Engineer: The target is the anti-sigma factor antagonist from an Oscillospiraceae bacterium.

Target sequence: MNSDSSVEIVTQGKTVTAYLKGEIDHHNAGALRQRIDEAVTHRQPEILSLDFAGVSFMDSSGIGLVMGRYRLIENTGCQFYITNLSPHAYKVMQLAGLEKIAMLKKRKDERK

Starting binder sequence: SLSPEEKREIRRMVLQALLDYLEIIKSVGPEKREFLIGIMHEVAEGLLKTAPPEEVRFFRDLIRAFEERDMERAQRLIENFLA

A model of the two together, with the target as the first chain:
């Protein structure tokens, strides 16, 4: 496998959540997207969430991962969330206009 | 604060995202196409605001291509810039 990348797929009801971990780059993005796409195709969820809490680094492949999932689900009515983004990743995705195609959520420091 | 090189890398990442949008618009209907062009236009204007002087002409040409709905020119401009 690549040195520091993985994804854990969790399904709950009609929600598929992909927990991304490690570094996301063009070397490992293909395997990550394949795992997510298999889950989406199999479960046909009403909500797809990509969770970035475990992501330590991303290059343009991280944006491509989001865009490819949008392309996959945009005609299906599936809601699309990108969660637990670091302040830096959130800003980059905002600059790329991704808040217009998905619900972007920053990591929260406090609950309630 | 970000170094000039870090800012340049972010601009290049975002320009790659514009190429992704340009690919998507080839397969969507006219309403979705206009929605996505609007996003690309807004993104390019945002990048222009912080662009270094030597890149200003590129971003202005890119914005004009979006305004004119000349997506082939927009794609060529971005590809040449990133090459």
């Amino acid at each position: 496998m690549n040195s520091d990348s993985s994804v854990e797929i969790v399904t709950q009801g009609k929600t598929v959540t992909a927990y991304l971990k490690g570094e996301i780059d063009h070397h490992n993005a293909g395997a990550l997207r394949q795992r997510i796409d298999e889950a989406v195709t199999h479960r046909q969820p009403e909500i797809l969430s990509l969770d970035f809490a475990g992501v330590s680094f991303m290059d343009s492949s991280g944006i491509g991962l989001v865009m490819g999932r949008y392309r996959l689900i945009e005609n299906t009515g599936c809601q699309f969330y990108i969660t637990n983004l670091s302040p830096h990743a959130y800003k980059v995705m905002q600059l790329a206009g991704l808040e217009k195609i998905a619900m972007l959520k920053k990591r929260k420091d406090e609950r309630k | 604060s970000l170094s000039p090189e870090e800012k340049r890398e972010i601009r290049r990442m975002v320009l790659q995202a514009l190429l992704d949008y340009l690919e998507i618009i080839k397969s969507v209907g006219p309403e979705k196409r206009e929605f996505l062009i609007g996003i690309m236009h807004e993104v390019a204007e945002g990048l222009l605001k912080t662009a270094p002087p030597e890149e200003v002409r590129f971003f202005r040409d890119l914005i004009r291509a979006f305004e004119e709905r000349d997506m082939e020119r927009a794609q060529r401009l971005i590809e040449n810039f990133l090459a």

Analyst: All structures and changes in binding discussed here are predictions, not measurements.

Engineer: What happens to the binder with glutamate in place of Pro4, leucine in place of Ile24 and arginine in place of Pro52?

Analyst: It is a better predicted binder and becomes the reference, the design that further replacements are made on and compared with. In the first helix, Ile24 rests against the target's Arg71, while leucine, branching farther from the backbone, also reaches Tyr70. Positions 4 and 52 make no lasting target contact before or after, so leucine is the likeliest contributor, though its effect is not isolated.

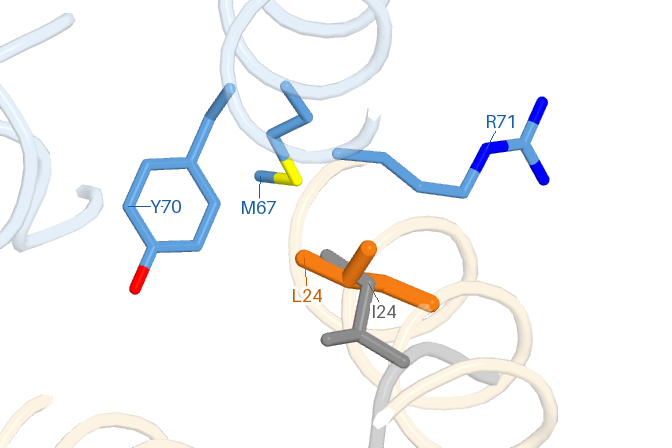
Leucine (orange) in place of Ile24 (gray), with target Met67, Tyr70 and Arg71 in blue. Only one of the repeated predictions is pictured each time, with dashes for its possible hydrogen bonds; only those that persist from model to model count as bonds in the text.

Engineer: What about tyrosine in place of Leu24, threonine in place of Val28 and methionine in place of Phe35?

Analyst: That design is a far poorer predicted binder. Tyr24 hydrogen-bonds to target Glu74 but gives up Tyr70, and loop residue 28 loses its faint touch on Glu74. In the second helix, Phe35 lies against target Lys100, whereas methionine only grazes Tyr70. The new hydrogen bond apparently cannot repay the lost packing.

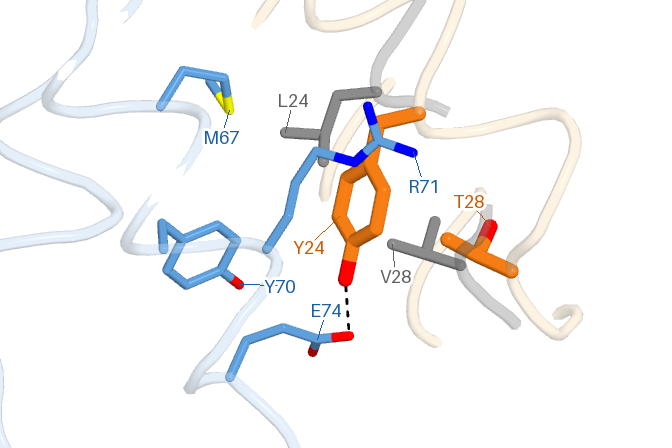
Tyrosine in place of Leu24 and threonine in place of Val28, near target Tyr70, Arg71 and Glu74.

Engineer: And proline in place of Met13, isoleucine in place of Leu36 and tryptophan in place of Val43?

Analyst: Together they are predicted to be very harmful, and no reliable bound arrangement emerges. In the reference, Met13 meets target Asp59 and Val92, Leu36 brushes Tyr70 and Ile101, and Val43 sits on Ala96. Proline may disrupt the first helix, and tryptophan may be too large beside Ala96.

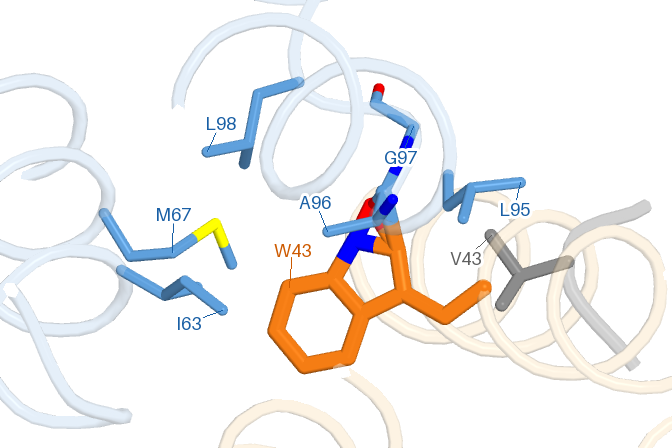
Tryptophan in place of Val43, near target Leu95, Ala96 and Gly97.

Engineer: How does the binder fare with phenylalanine in place of Ala17, lysine in place of Tyr21 and valine in place of Leu24?

Analyst: It is a much poorer predicted binder, with no dependable placement. Ala17 normally fits against target Ile63, where a ring may lack room. Tyr21 lies on target Met67 and hydrogen-bonds to the backbone of Ala96 and Gly97, a double role that a flexible, charged lysine is unlikely to fill.

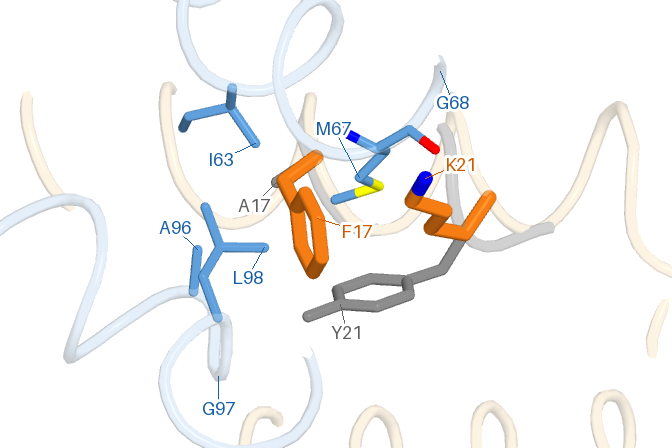
Phenylalanine in place of Ala17 and lysine in place of Tyr21, overlaid on the reference pose near target Ile63, Met67 and Ala96.

Engineer: What do alanine in place of Val14 and isoleucine in place of Val43 do?

Analyst: The pair is predicted to be harmful. Ile43 keeps target Ala96 and adds Gly97, but Ala14 lacks valine's contact with target Leu95. The binder's Ile10 also leaves Val92, and its Leu24 leaves Tyr70. Shortening residue 14 plausibly loosens the first helix's nonpolar fit.

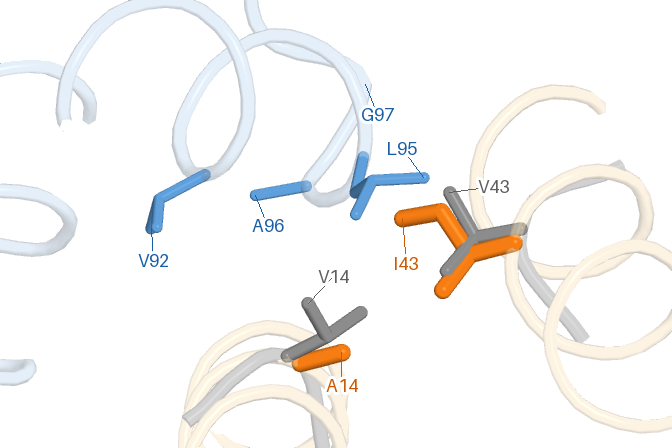
Isoleucine in place of Val43 and alanine in place of Val14, beside target Val92, Leu95, Ala96 and Gly97.

Engineer: Suppose there is tyrosine in place of Asp20 and arginine in place of Tyr21?

Analyst: The result is a far poorer predicted binder. Tyr20 only skims target Met67, which aspartate leans on. Arg21 still meets Met67, but the hydrogen bonds to the target backbone at Ala96 and Gly97 disappear. That is a likely cost, alongside binder Leu24 losing Tyr70 and binder Phe35 losing Lys100.

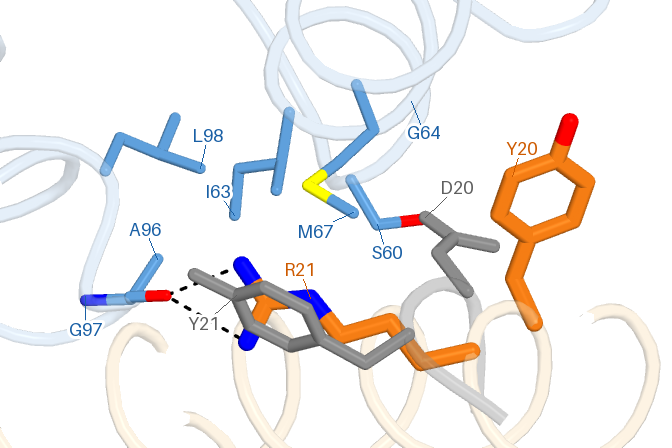
Arginine in place of Tyr21 and tyrosine in place of Asp20, near target Met67, Ala96 and Gly97.

Engineer: How about arginine in place of Ile10, lysine in place of Val14 and serine in place of Asp20?

Analyst: These replacements are predicted to be strongly harmful. Ile10's packing against target Val92 gives way to glancing contacts with His88, Lys91 and Leu95. Lys14 retains target Leu95 and Ser20 retains Met67. Two new positive charges probably suit this largely nonpolar patch badly, especially with the target's Lys91 nearby.

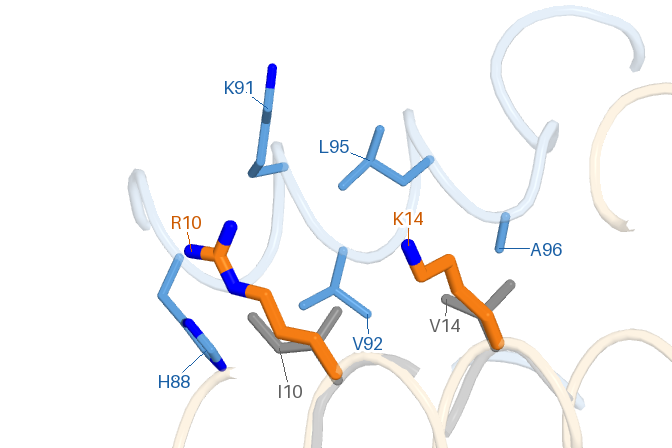
Arginine in place of Ile10 and lysine in place of Val14, facing target His88, Lys91, Val92 and Leu95.

Engineer: What comes of valine in place of Tyr21, tyrosine in place of Ser27 and isoleucine in place of Leu36?

Analyst: This is a much poorer predicted binder, whose position on the target is uncertain. In the reference, Ser27 just brushes target Arg71, and Leu36 is similarly peripheral. Suspicion falls on Val21, which has neither tyrosine's reach nor its hydroxyl for bonding to the target backbone.

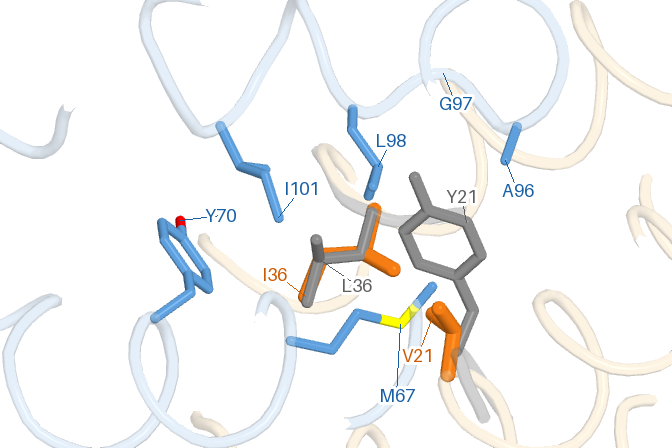
Valine in place of Tyr21 and isoleucine in place of Leu36, overlaid on the reference pose near target Met67, Tyr70 and Ile101.

Engineer: And proline in place of Val14, leucine in place of Lys32 and tyrosine in place of Leu36?

Analyst: The combination is predicted to be very harmful and yields no trustworthy complex. Proline could distort the helix where Val14 meets target Leu95, and uncharged leucine cannot reproduce Lys32's salt bridge to target Glu74. Tyrosine's share is unknown.

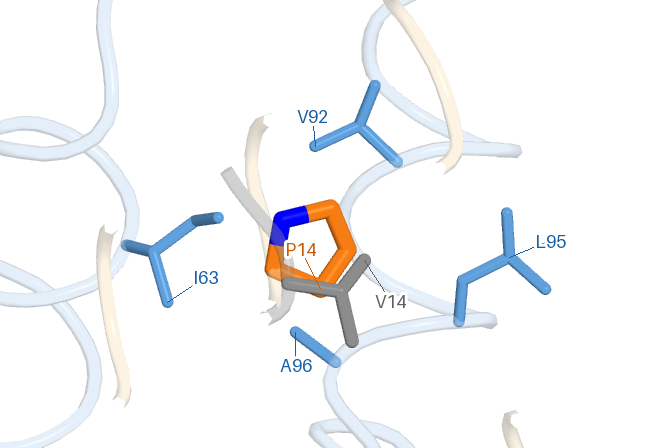
Proline in place of Val14, near target Ile63, Val92, Leu95 and Ala96.

Engineer: What about phenylalanine in place of Ala17 with leucine in place of Phe35?

Analyst: A far poorer predicted binder results, without a convincing bound structure. Tyr21 is intact here, which strengthens the suspicion that a ring at 17 crowds target Ile63. Removing Phe35's ring from target Lys100 could also contribute.

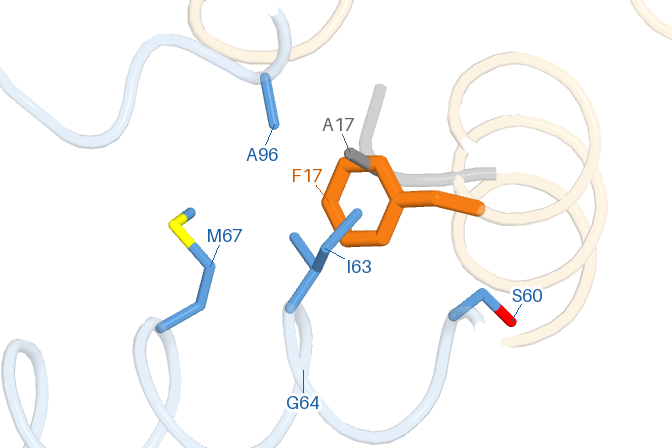
Phenylalanine in place of Ala17, beside target Ser60, Ile63, Gly64 and Met67.

Engineer: How do asparagine in place of Asp20, threonine in place of Val28 and valine in place of Ile39 fare?

Analyst: They are predicted to be highly harmful. Yet Asn20 keeps target Met67, Val39 keeps Gly97 and Lys100, and residue 28 loses only a light touch on target Glu74. Binder Ile10 and Lys32 even gain contacts, with His88 and Asn75 respectively. The contacts do not explain this result.

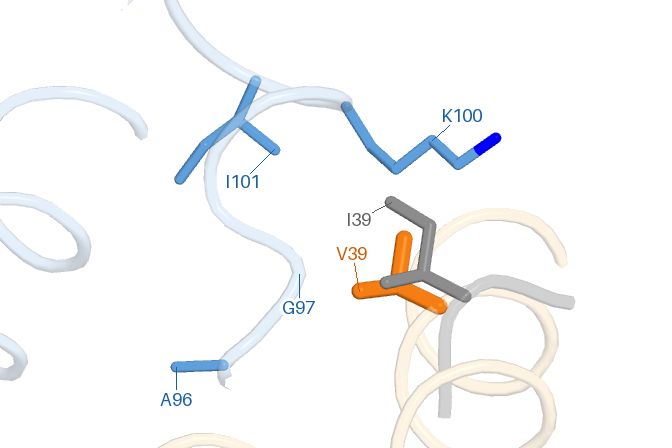
Valine in place of Ile39, near target Gly97 and Lys100.

Engineer: What happens with threonine in place of Lys32 and tryptophan in place of Glu42?

Analyst: That makes a poorer predicted binder. The second helix loses its salt bridges to target Glu74 and Lys100. Thr32 hardly reaches Glu74, and although Trp42 lies against target Gly97 and Lys100, binder Tyr21 loses its hydrogen bond to Gly97. Added bulk seems a weak substitute for matched charges here.

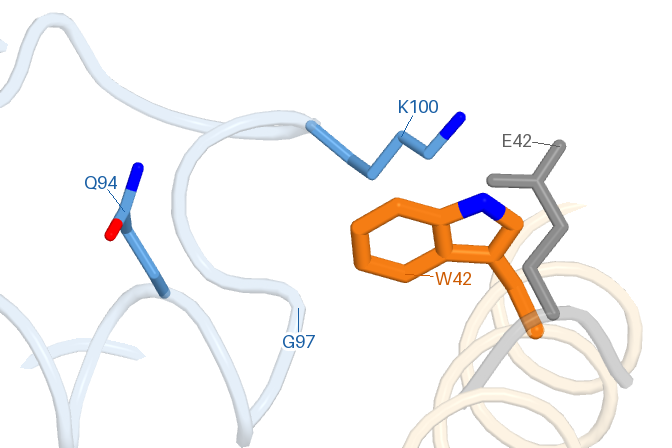
Tryptophan in place of Glu42, beside target Gln94, Gly97 and Lys100.

Engineer: And arginine in place of Ala17 with proline in place of Asp20?

Analyst: This pair is predicted to be severely harmful, leaving the binding arrangement unresolved. Arginine brings bulk and charge to where alanine meets the target's nonpolar Ile63. Proline, unable to donate a backbone hydrogen bond, may bend the helix opposite target Met67. Either could be responsible.

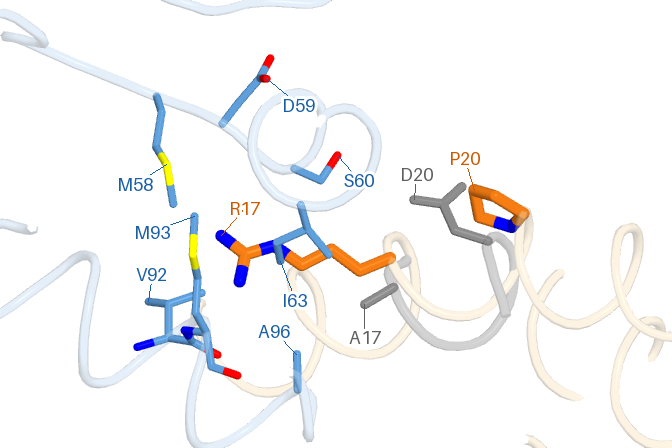
Arginine in place of Ala17 and proline in place of Asp20, overlaid on the reference pose near target Asp59, Ser60 and Ile63.

Engineer: What of alanine in place of Ile10, threonine in place of Val14 and phenylalanine in place of Ala17?

Analyst: The design is a much poorer predicted binder and, like the others carrying Phe17, cannot be placed reliably. Besides possible crowding at target Ile63, it offers less nonpolar surface to target Val92 and Leu95, since alanine is short and threonine carries a hydroxyl.

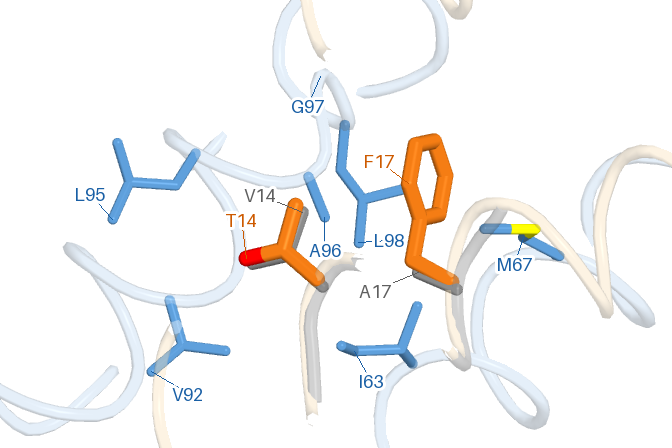
Phenylalanine in place of Ala17 and threonine in place of Val14, overlaid on the reference pose near target Ile63, Val92 and Leu95.

Engineer: How about tryptophan in place of Tyr21 and serine in place of Ile39?

Analyst: Jointly they are predicted to be very harmful, with no credible bound position. Tryptophan is aromatic but larger, and lacks tyrosine's hydroxyl. Small, polar serine probably cannot cover target Gly97 and Lys100 as Ile39 does. Both replacements may therefore disturb the fit around Gly97.

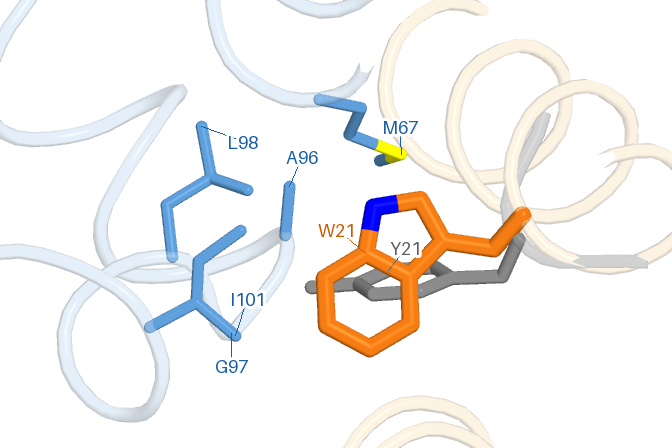
Tryptophan in place of Tyr21, overlaid on the reference pose near target Met67, Ala96 and Gly97.

Engineer: Suppose it has glutamate in place of Asp20, arginine in place of Tyr21 and leucine in place of Phe35?

Analyst: Then it is a far poorer predicted binder, and how it would sit is unclear. Glutamate preserves the charge at 20, so the likelier costs are the rings removed from target Met67 and Lys100, together with Tyr21's hydrogen bonds.

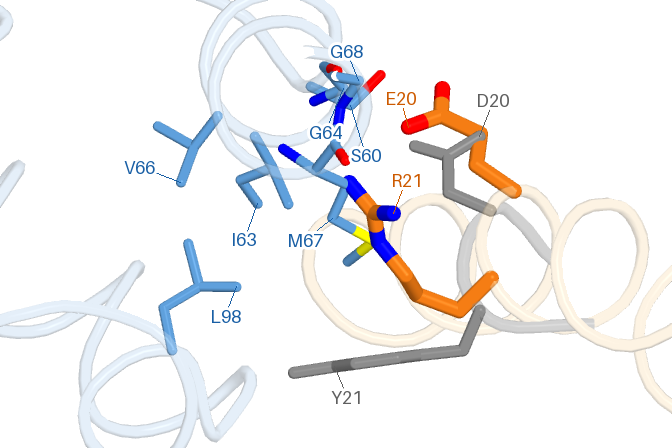
Arginine in place of Tyr21 and glutamate in place of Asp20, overlaid on the reference pose near target Ile63, Gly64 and Met67.

Engineer: What do phenylalanine in place of Leu24 and leucine in place of Glu42 do?

Analyst: They are predicted to be strongly harmful, and the binder shifts on the target. Phe24 has no stable contact, whereas leucine meets target Tyr70 and Arg71. Leu42 touches target Lys100 but cannot form a salt bridge. Binder Val14 also leaves Leu95, and binder Tyr21 loses its bond to Ala96. As with tyrosine, a ring may fit position 24 badly.

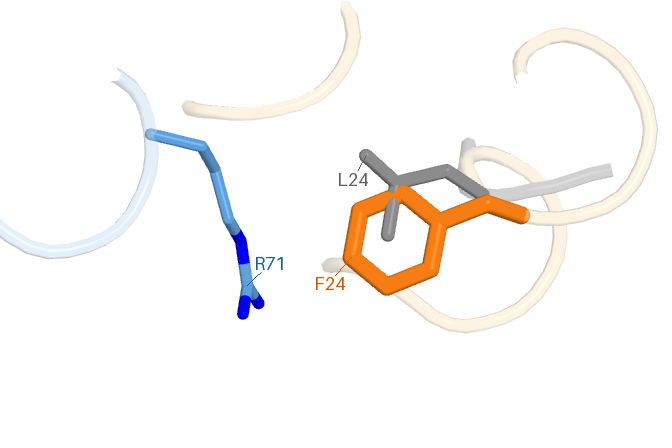
Phenylalanine in place of Leu24 near target Arg71, with the reference binder overlaid on the new pose.

Engineer: And phenylalanine in place of Asp20 with isoleucine in place of Val43?

Analyst: This design is a better predicted binder and becomes the reference. Asp20 meets only target Met67, while Phe20 spreads across Ser60, Gly64 and Met67. Glycine has no side chain, plausibly leaving a shallow hollow for the ring. Ile43 keeps valine's contact with target Ala96, and binder Ile10 and Lys32 gain His88 and Tyr70 respectively.

Phenylalanine seems the likelier contributor, although neither replacement appears alone. The earlier poorer designs with Tyr20 or Ile43 also lack Tyr21 or Val14, respectively, which may explain the difference.

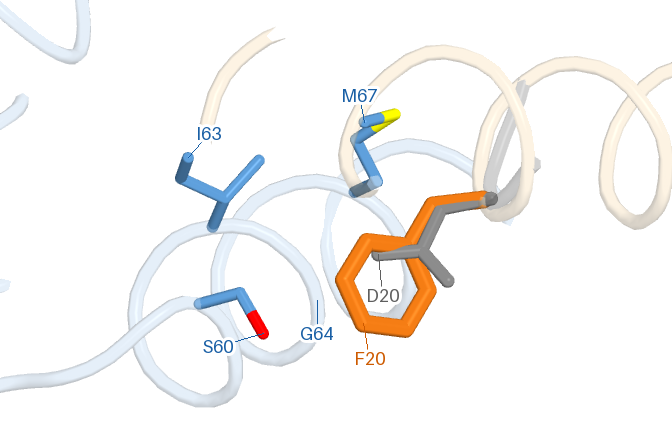
Phenylalanine in place of Asp20, beside target Ser60, Ile63, Gly64 and Met67.

Engineer: Which design is best overall?

Analyst: That one, a far better predicted binder than the start, with a confidently modelled interface. It carries Glu4, Phe20, Leu24, Ile43 and Arg52.

Final sequence: SLSEEEKREIRRMVLQALLFYLELIKSVGPEKREFLIGIMHEIAEGLLKTARPEEVRFFRDLIRAFEERDMERAQRLIENFLA

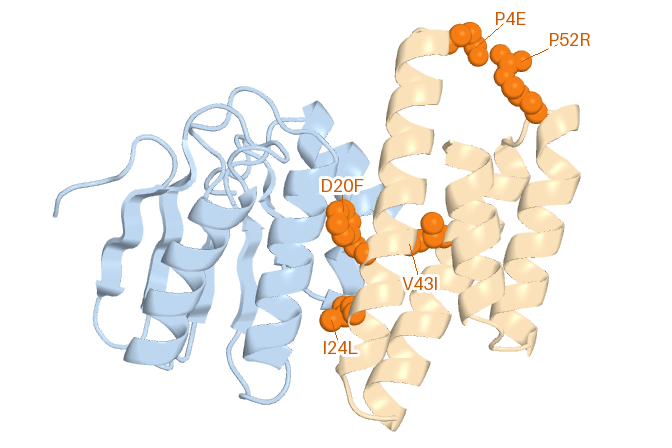
The final complex, with the target pale blue, the binder pale orange and side chains that differ from the start as orange spheres.

Engineer: What does this target want from a binder?

Analyst: Replacements come in groups, so individual preferences are inferences. On the binder's first helix, the predictions favor nonpolar Ile10, Met13 and Val14 around target Val92 and Leu95, and a small Ala17 against Ile63. They favor Phe20 over target Gly64, Tyr21 bonding to the target backbone at Ala96 and Gly97, and Leu24 against target Tyr70 and Arg71.

On the second helix, they favor hydrophobic Phe35, Ile39 and Ile43 along target Ala96, Gly97 and Lys100, with positive Lys32 opposite target Glu74 and negative Glu42 opposite Lys100. They argue against prolines within the first helix's binding stretch, positive charges at 10 and 14, bulk at 17, rings at 24, removing the salt bridges and replacing Tyr21.